# Fitting a minibinder to a DUF2493 protein

A tryptophan sits in a loop on our target, a DUF2493 domain-containing protein from Eubacteriales. Around it, a helix, a strand and several loop segments form the site where we place a helical minibinder of 63 residues.

Here is the target: MQKKRREKAVKLAIVGSRTMGEEFYELLEKNVPNGVTTILSGGAKGADSLARRVAQERKIPLEEILPNYKIFGKMAPIVRNREIVQKADLVLCLWDGASPGTRNVIALCMELNKPFQLLEPEL

And here is our starting binder: SRIRRLRRRLERIRREYGGSEEARRDVEWILDIAERHPHLSEDILVNVFRSLLRILERRRRRR

This is the structural model for those sequences.
């Protein structure tokens, strides 16, 4: 079998609100581009559970980046989100319209000039 | 100024979506980002704002 010579690592972050249930799986899955080699997520509920399911179904390795409350206390989720965005090549955001954590990720993507897509549920 | 022009644009869009108090907070949030990051294009900020408003509208219609 011929060695892969041209494949690049493509890291897709999937981030979003803890309230995003399984009804949003199809919206997320249809927006995952081809060629993703790693899925990054925050390891929580909601959108992060959907990221686990995408990784499992597409057989893409999942890297979960957890908040370190011991070191960062109340800032741990913010520090963790910055790490996720910095590592990603592209970020998909599933925001429930309220959560401050996902709003913070959207701002980080703009601040860091990181390609991102804010996914919009259909009416 | 860039910020005044952007505010006018965002407020026009907010009115198109019914002018909610919650959306007014998103206007101020976008303007704060614009002030802190003067190299961000107005079009990117406006497109994000429209997406936020569509998401908020969908949430209201769900329940």
């Amino acid at each position: 079998m011929q060695k892969k010579r041209r494949e690049k690592a493509v890291k897709l972050a999937i981030v979003g609100s803890r309230t995003m249930g399984e009804e949003f799986y199809e919206l997320l899955e249809k927006n995952v581009p081809n060629g993703v080699t790693t899925i990054l997520s925050g390891g929580a509920k909601g959108a992060d559970s959907l990221a686990r399911r995408v990784a499992q179904e597409r057989k893409i390795p999942l890297e979960e980046i957890l908040p370190n409350y011991k070191i960062f206390g109340k800032m741990a989720p913010i520090v963790r989100n910055r790490e996720i965005v910095q590592k990603a090549d592209l970020v998909l955001c599933l925001w429930d319209g309220a959560s401050p954590g996902t709003r913070n990720v959207i701002a980080l993507c703009m601040e860091l000039n990181k390609p991102f897509q804010l996914l919009e549920p259909e009416l | 100024s860039r910020i005044r022009r952007l505010r006018r644009r965002l407020e026009r869009i907010r009115r198109e979506y019914g002018g909610s108090e919650e959306a007014r907070r998103d206007v101020e949030w976008i303007l704060d980002i614009a002030e802190r990051h003067p190299h961000l294009s107005e079009d990117i900020l406006v497109n994000v704002f429209r997406s936020l408003l569509r998401i908020l509208e969908r949430r209201r219609r769900r329940r």

The structures are modeled rather than measured, so take every effect on binding as a prediction.

At the outset, the binder's second helix lies against target R103, I106 and A107. Its third helix runs from target M110, past that tryptophan, W95, to the end of the target chain. Each round makes one or two replacements in the best design so far, our current lead.

## Round 1: I55V

In this model, I55V appears to leave the binder far worse at binding. I55, on the third helix, nestles against target W95, L118 and E120, whereas the valine variant cannot be placed reliably. Valine is only one carbon smaller, which suggests a demanding fit. We keep isoleucine.

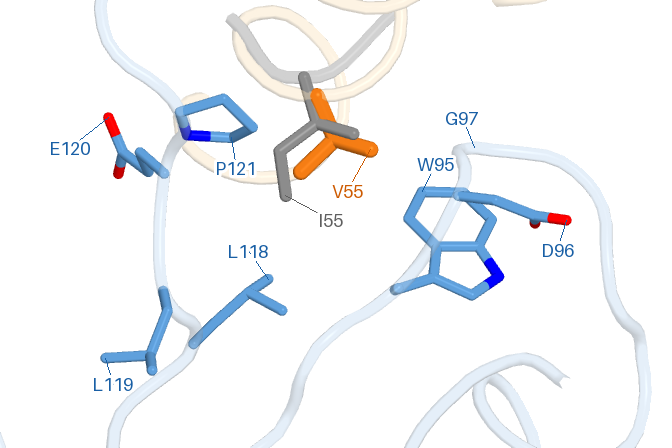
I55V laid onto the earlier pose, with the old side chain gray, the new one orange, and target residues including W95, L118 and E120 blue. Throughout, dashed lines are the polar contacts of just the one model drawn; some don't hold up in repeat predictions, and the text doesn't count them.

## Round 2: I33L and L40Y

The variant with I33L and L40Y is predicted to bind far less tightly than the current lead. L33, on the second helix, keeps target A107 and adds M110, which the loop residue Y40 also touches. However, binder W29 loses A107 and V48 loses M110. Crowding around the methionine is plausible, though we cannot separate the replacements here. Both are dropped.

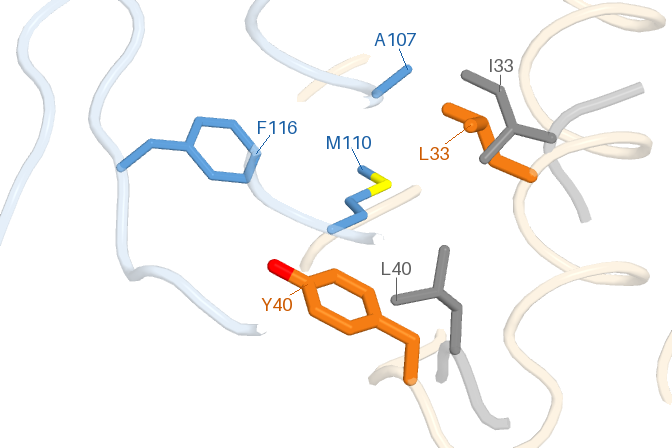
I33L and L40Y beside target A107, M110 and F116.

## Round 3: R63Q

With R63Q, the predicted interaction is strengthened. Neither side chain holds a lasting contact from this last position of the binder. Elsewhere, binder W29 gains target W95 and L52 gains G97, but the contacts do not reveal how removing a terminal charge does that. This variant becomes the current lead.

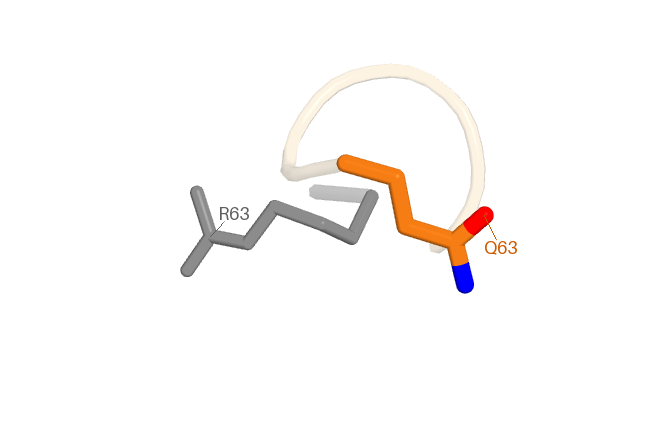
R63Q, with no target residue near enough to draw.

## Round 4: R62E

The computed outcome of R62E is a greatly destabilized complex. R62, late in the third helix, rests on target F24, while glutamate finds no steady partner. Its negative charge may also be unwelcome near target E122. Arginine stays.

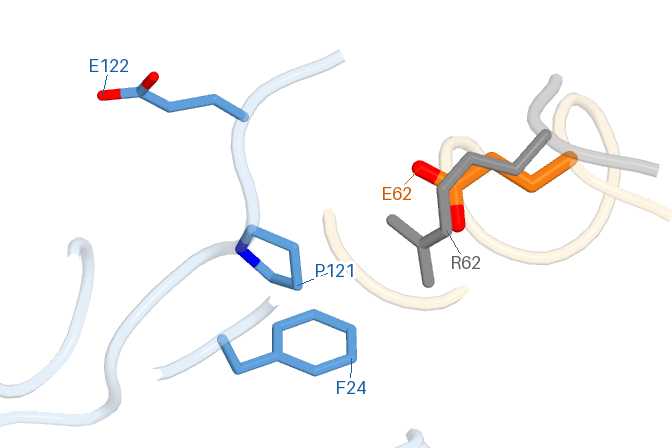
R62E near target F24, P121 and E122.

## Round 5: L40F

The binder bearing L40F is expected to stick far worse than the current lead. Leucine leans from the binder's loop onto target M110, and with phenylalanine no dependable binding arrangement emerges. Since tyrosine was also part of a poor variant, we may suspect that a rigid ring fits badly here. We retain leucine.

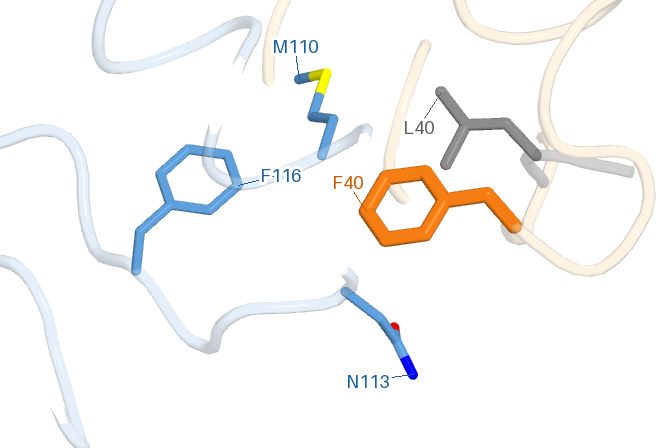
L40F beside target M110, N113 and F116.

## Round 6: S51K and R58L

Together, S51K and R58L appear to make the modeled binding much worse. Both sit on the third helix. K51 still touches target L118 and E120 but lacks serine's hydrogen bond to E120. L58 touches target P121, giving up arginine's hydrogen bond to that backbone, its salt bridge to E120 and its contact with L123. Losing these polar links together may explain the decline, and neither replacement stays.

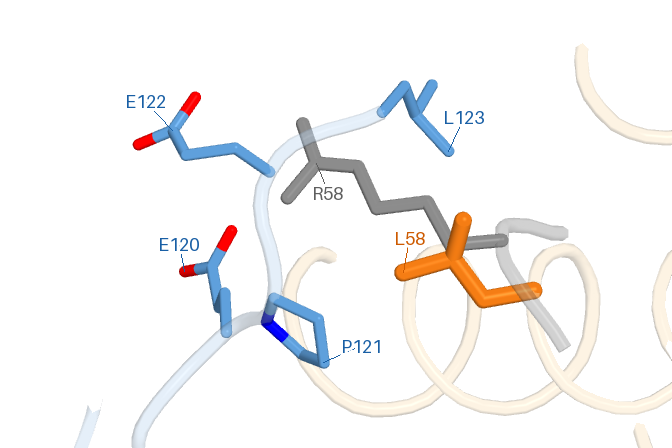
R58L with target E120, P121, E122 and L123.

## Round 7: D26N

The D26N complex is predicted to hold together more tightly than the current lead's. On the second helix, aspartate's salt bridge with target R103 becomes a hydrogen bond from asparagine. Meanwhile, target W95 trades binder W29 for I55. Perhaps a neutral amide is easier to pull out of water while still offering a polar partner. We carry D26N forward with R63Q.

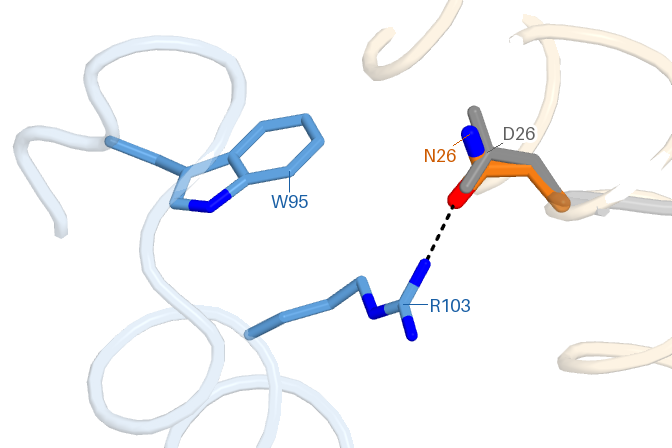
D26N beside target W95 and R103.

## Round 8: R54S and R59G

In the variant with R54S and R59G, the computed interaction is greatly weakened. Serine hydrogen-bonds to target E120, where R54 had both packing and a salt bridge. Glycine loses R59's packing and backbone hydrogen bond at target G97, and may loosen the third helix too. Either could be responsible, and both arginines remain.

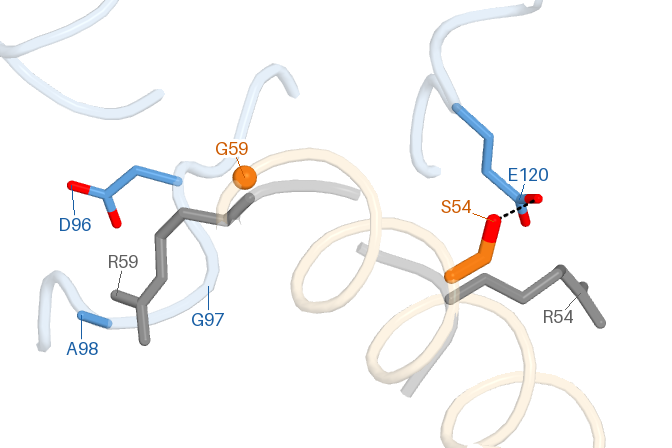
R54S and R59G with target D96, G97, A98 and E120.

## Round 9: E22R

For E22R, the predicted outcome is a much less stable complex. This second-helix position only grazes the target, at G97 before and A98 after. Farther off, binder N26 loses its hydrogen bond to target R103, and R62 leaves target F24. The charge reversal may therefore act indirectly, by shifting how the binder sits. We keep glutamate.

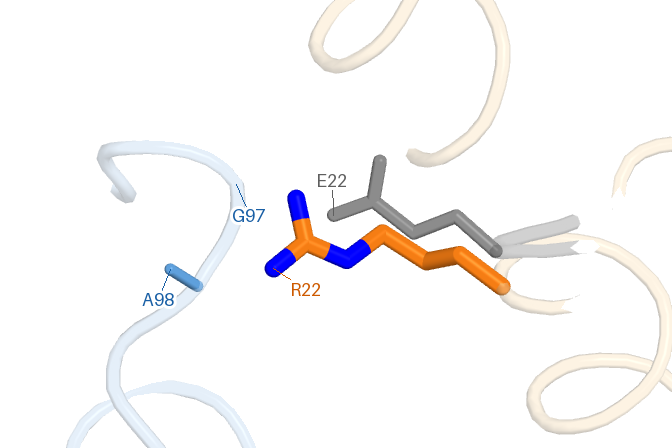
E22R near target G97 and A98.

## Round 10: W29D and I55Y

Bearing W29D and I55Y, the binder is expected to stick far worse than the current lead. W29 had covered target R103, I106 and A107, and I55 had met W95, L118 and E120. The variant has no trustworthy placement. Putting a small charged group on a largely nonpolar patch could be costly, as could forcing a ring into isoleucine's space. We discard both.

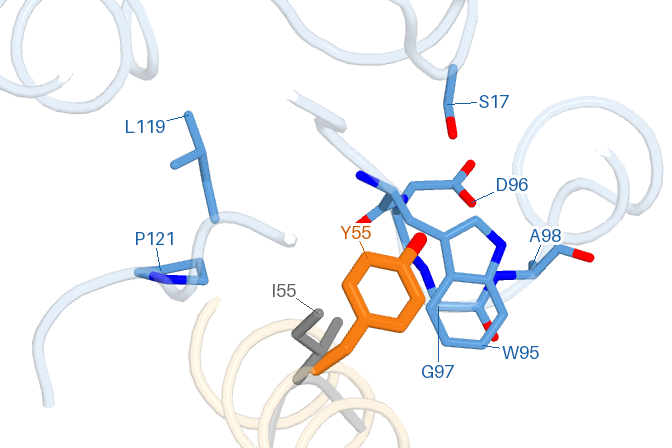
I55Y laid onto the earlier pose, among target residues including W95, D96, G97 and P121.

## Round 11: H37R and I55A

In the model, H37R with I55A leaves a far poorer binder. H37, in the binder's loop, had rested against target E111. Arginine might pair with that acid, but the complex is too uncertain to tell. Given the valine result, shrinking I55 is the likelier culprit, though this round does not isolate it. Neither is kept.

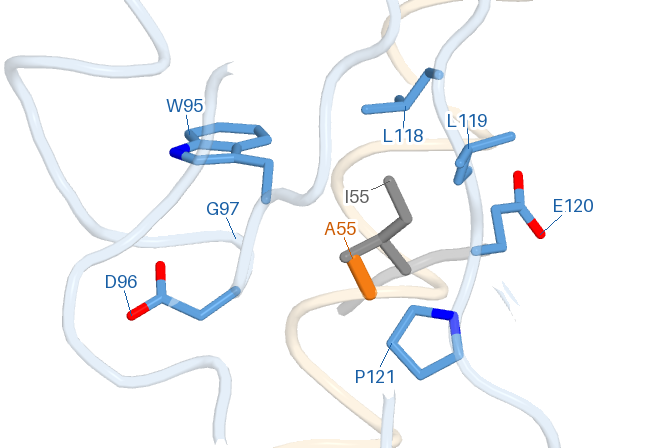
I55A among target residues including W95, L118 and E120.

## Round 12: L52A and R58W

With L52A and R58W, the complex is predicted to be tighter than the current lead's. A52 still touches target W95 but releases L118. W58 gives up the E120 salt bridge and P121 hydrogen bond, spreads across target F24, P121 and L123, and hydrogen-bonds to the backbone of E122. An indole suits such a spot, offering a broad face and a hydrogen-bond donor.

The neighbors adjust as well: binder W29 regains target W95, N26 reaches the backbone of G97, I55 leaves W95 and L118, and R62 leaves target F24. We cannot credit either replacement alone, and both enter the current lead.

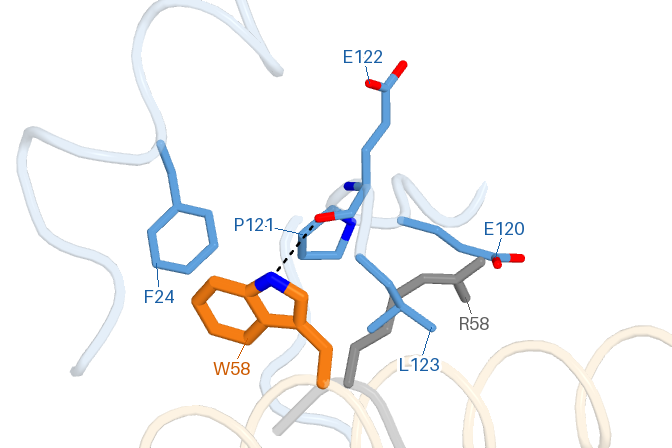
R58W with target F24, E120, P121, E122 and L123.

## Round 13: E22R and H37F

Combining E22R and H37F weakens the predicted interaction. Both positions keep their target partners, A98 and E111 respectively, while binder I33 gains M110 and V48 loses I106. These shifts explain little, although round 9 casts suspicion on E22R. The current lead stands.

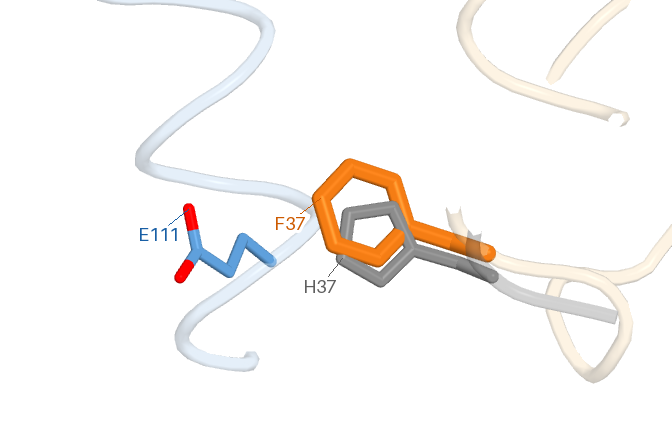
H37F beside target E111.

## Round 14: L53A

The computed outcome of L53A is a complex of about unchanged stability. Neither residue at this third-helix position steadily touches the target, which probably explains the tolerance. Binder R36 gains a salt bridge with target E111 without evident benefit, and the replacement is not adopted.

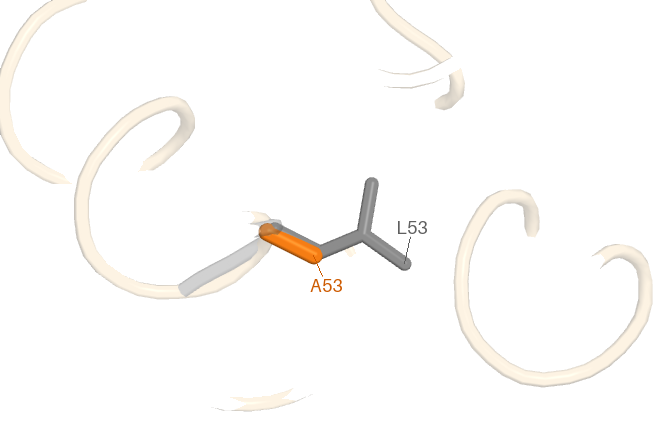
L53A, with no target residue close enough to show.

## Round 15: H37F

The binder bearing H37F alone is expected to stick about as well as the current lead. Phenylalanine lies against target E111 as histidine does, so either ring seems to serve. That points to E22R as the liability in round 13. We stay with histidine.

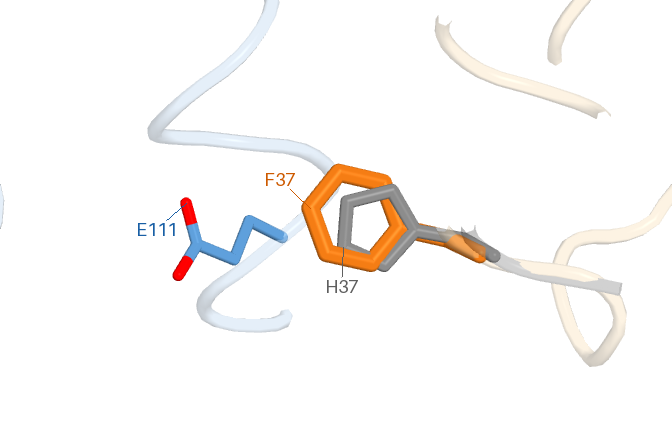
H37F next to target E111.

## Round 16: L40Y and D43E

As modeled, L40Y with D43E appears to make binding worse. Position 43, on the third helix, has no lasting target contact either way. Y40 keeps target M110, but binder I44 loses it and V48 loses I106. This again fits the idea that a ring at position 40 disturbs its neighbors, though D43E may contribute. Both are set aside.

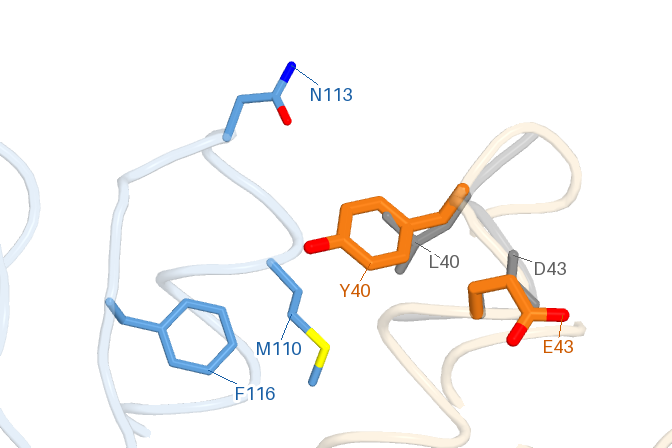
L40Y and D43E with target M110, N113 and F116.

## Round 17: E22R and I33T

The variant with E22R and I33T is predicted to bind less tightly than the current lead. R22 stays on target A98. The smaller, more polar T33 loses isoleucine's packing against A107 and only brushes M110, which binder V48 also leaves. Thinner nonpolar packing may matter, but E22R is already suspect. We keep neither.

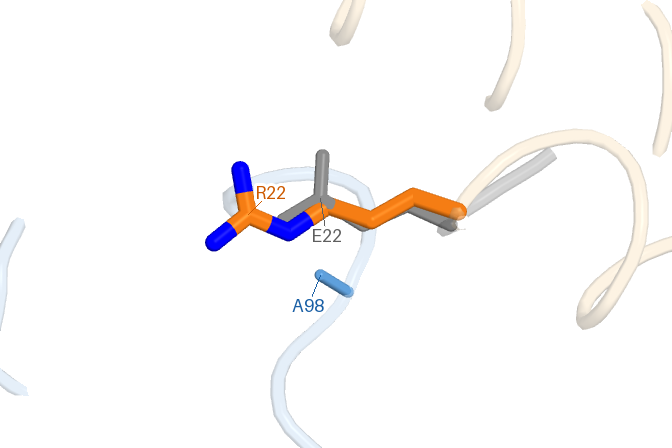
E22R beside target A98.

## Round 18: A52D

In the A52D variant, the computed interaction is severely weakened. Alanine sits against target W95, and with aspartate the binder cannot be positioned with confidence. Leucine and alanine are both accommodated here, so the likely problem is burying a charge beside the tryptophan. Alanine stays.

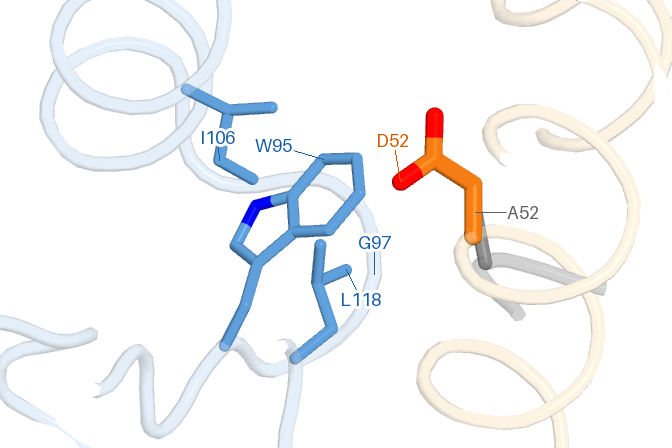
A52D laid onto the earlier pose, with target W95, G97, I106 and L118.

## Round 19: I33L

For I33L alone, the predicted outcome is essentially unchanged stability. Leucine, equally large and nonpolar, meets target A107 as isoleucine does. Although the surrounding design has since changed, this makes L40Y the likelier cause of the loss in round 2. We retain isoleucine.

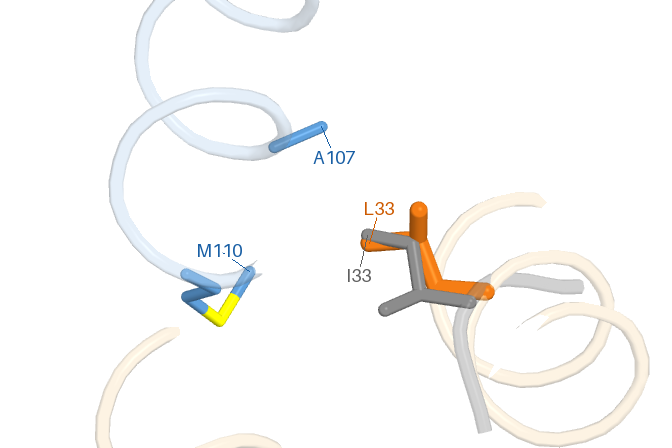
I33L beside target A107 and M110.

## The resulting design

Our overall best is the design from round 12: SRIRRLRRRLERIRREYGGSEEARRNVEWILDIAERHPHLSEDILVNVFRSALRILEWRRRRQ

It carries D26N, L52A, R58W and R63Q. It is predicted to bind far better than the starting design, and its interface is modeled with confidence.

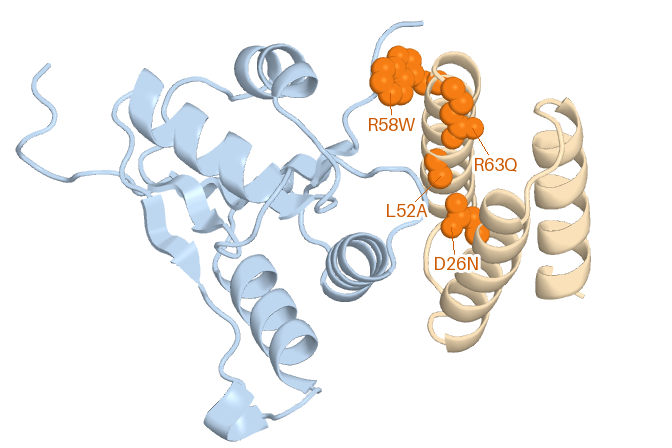
The whole final complex, with the target pale blue, the binder pale orange and side chains that differ from the start as orange spheres.

## What this target wants

The predictions favor a closely fitted nonpolar center. Binder W29 covers target W95, R103 and I106, a nonpolar residue at position 52 meets W95, and isoleucine at 55 lies against D96, G97 and E120. Aliphatic side chains at binder positions 40, 44, 45 and 48 surround target M110, while isoleucine or leucine at 33 covers A107.

Around that center, they favor neutral asparagine at binder position 26 and, tested only alongside A52, tryptophan at 58 across target F24, P121 and L123. They also support keeping binder S51 and R54 against target E120, R59 by the backbone of D96, and glutamine at the binder's end. Positions 37 and 53 show some latitude.

On the binder, the predictions advise against shrinking I55, placing an aromatic ring at 40, burying an acid at 52, or reversing the charge at 22 or 62.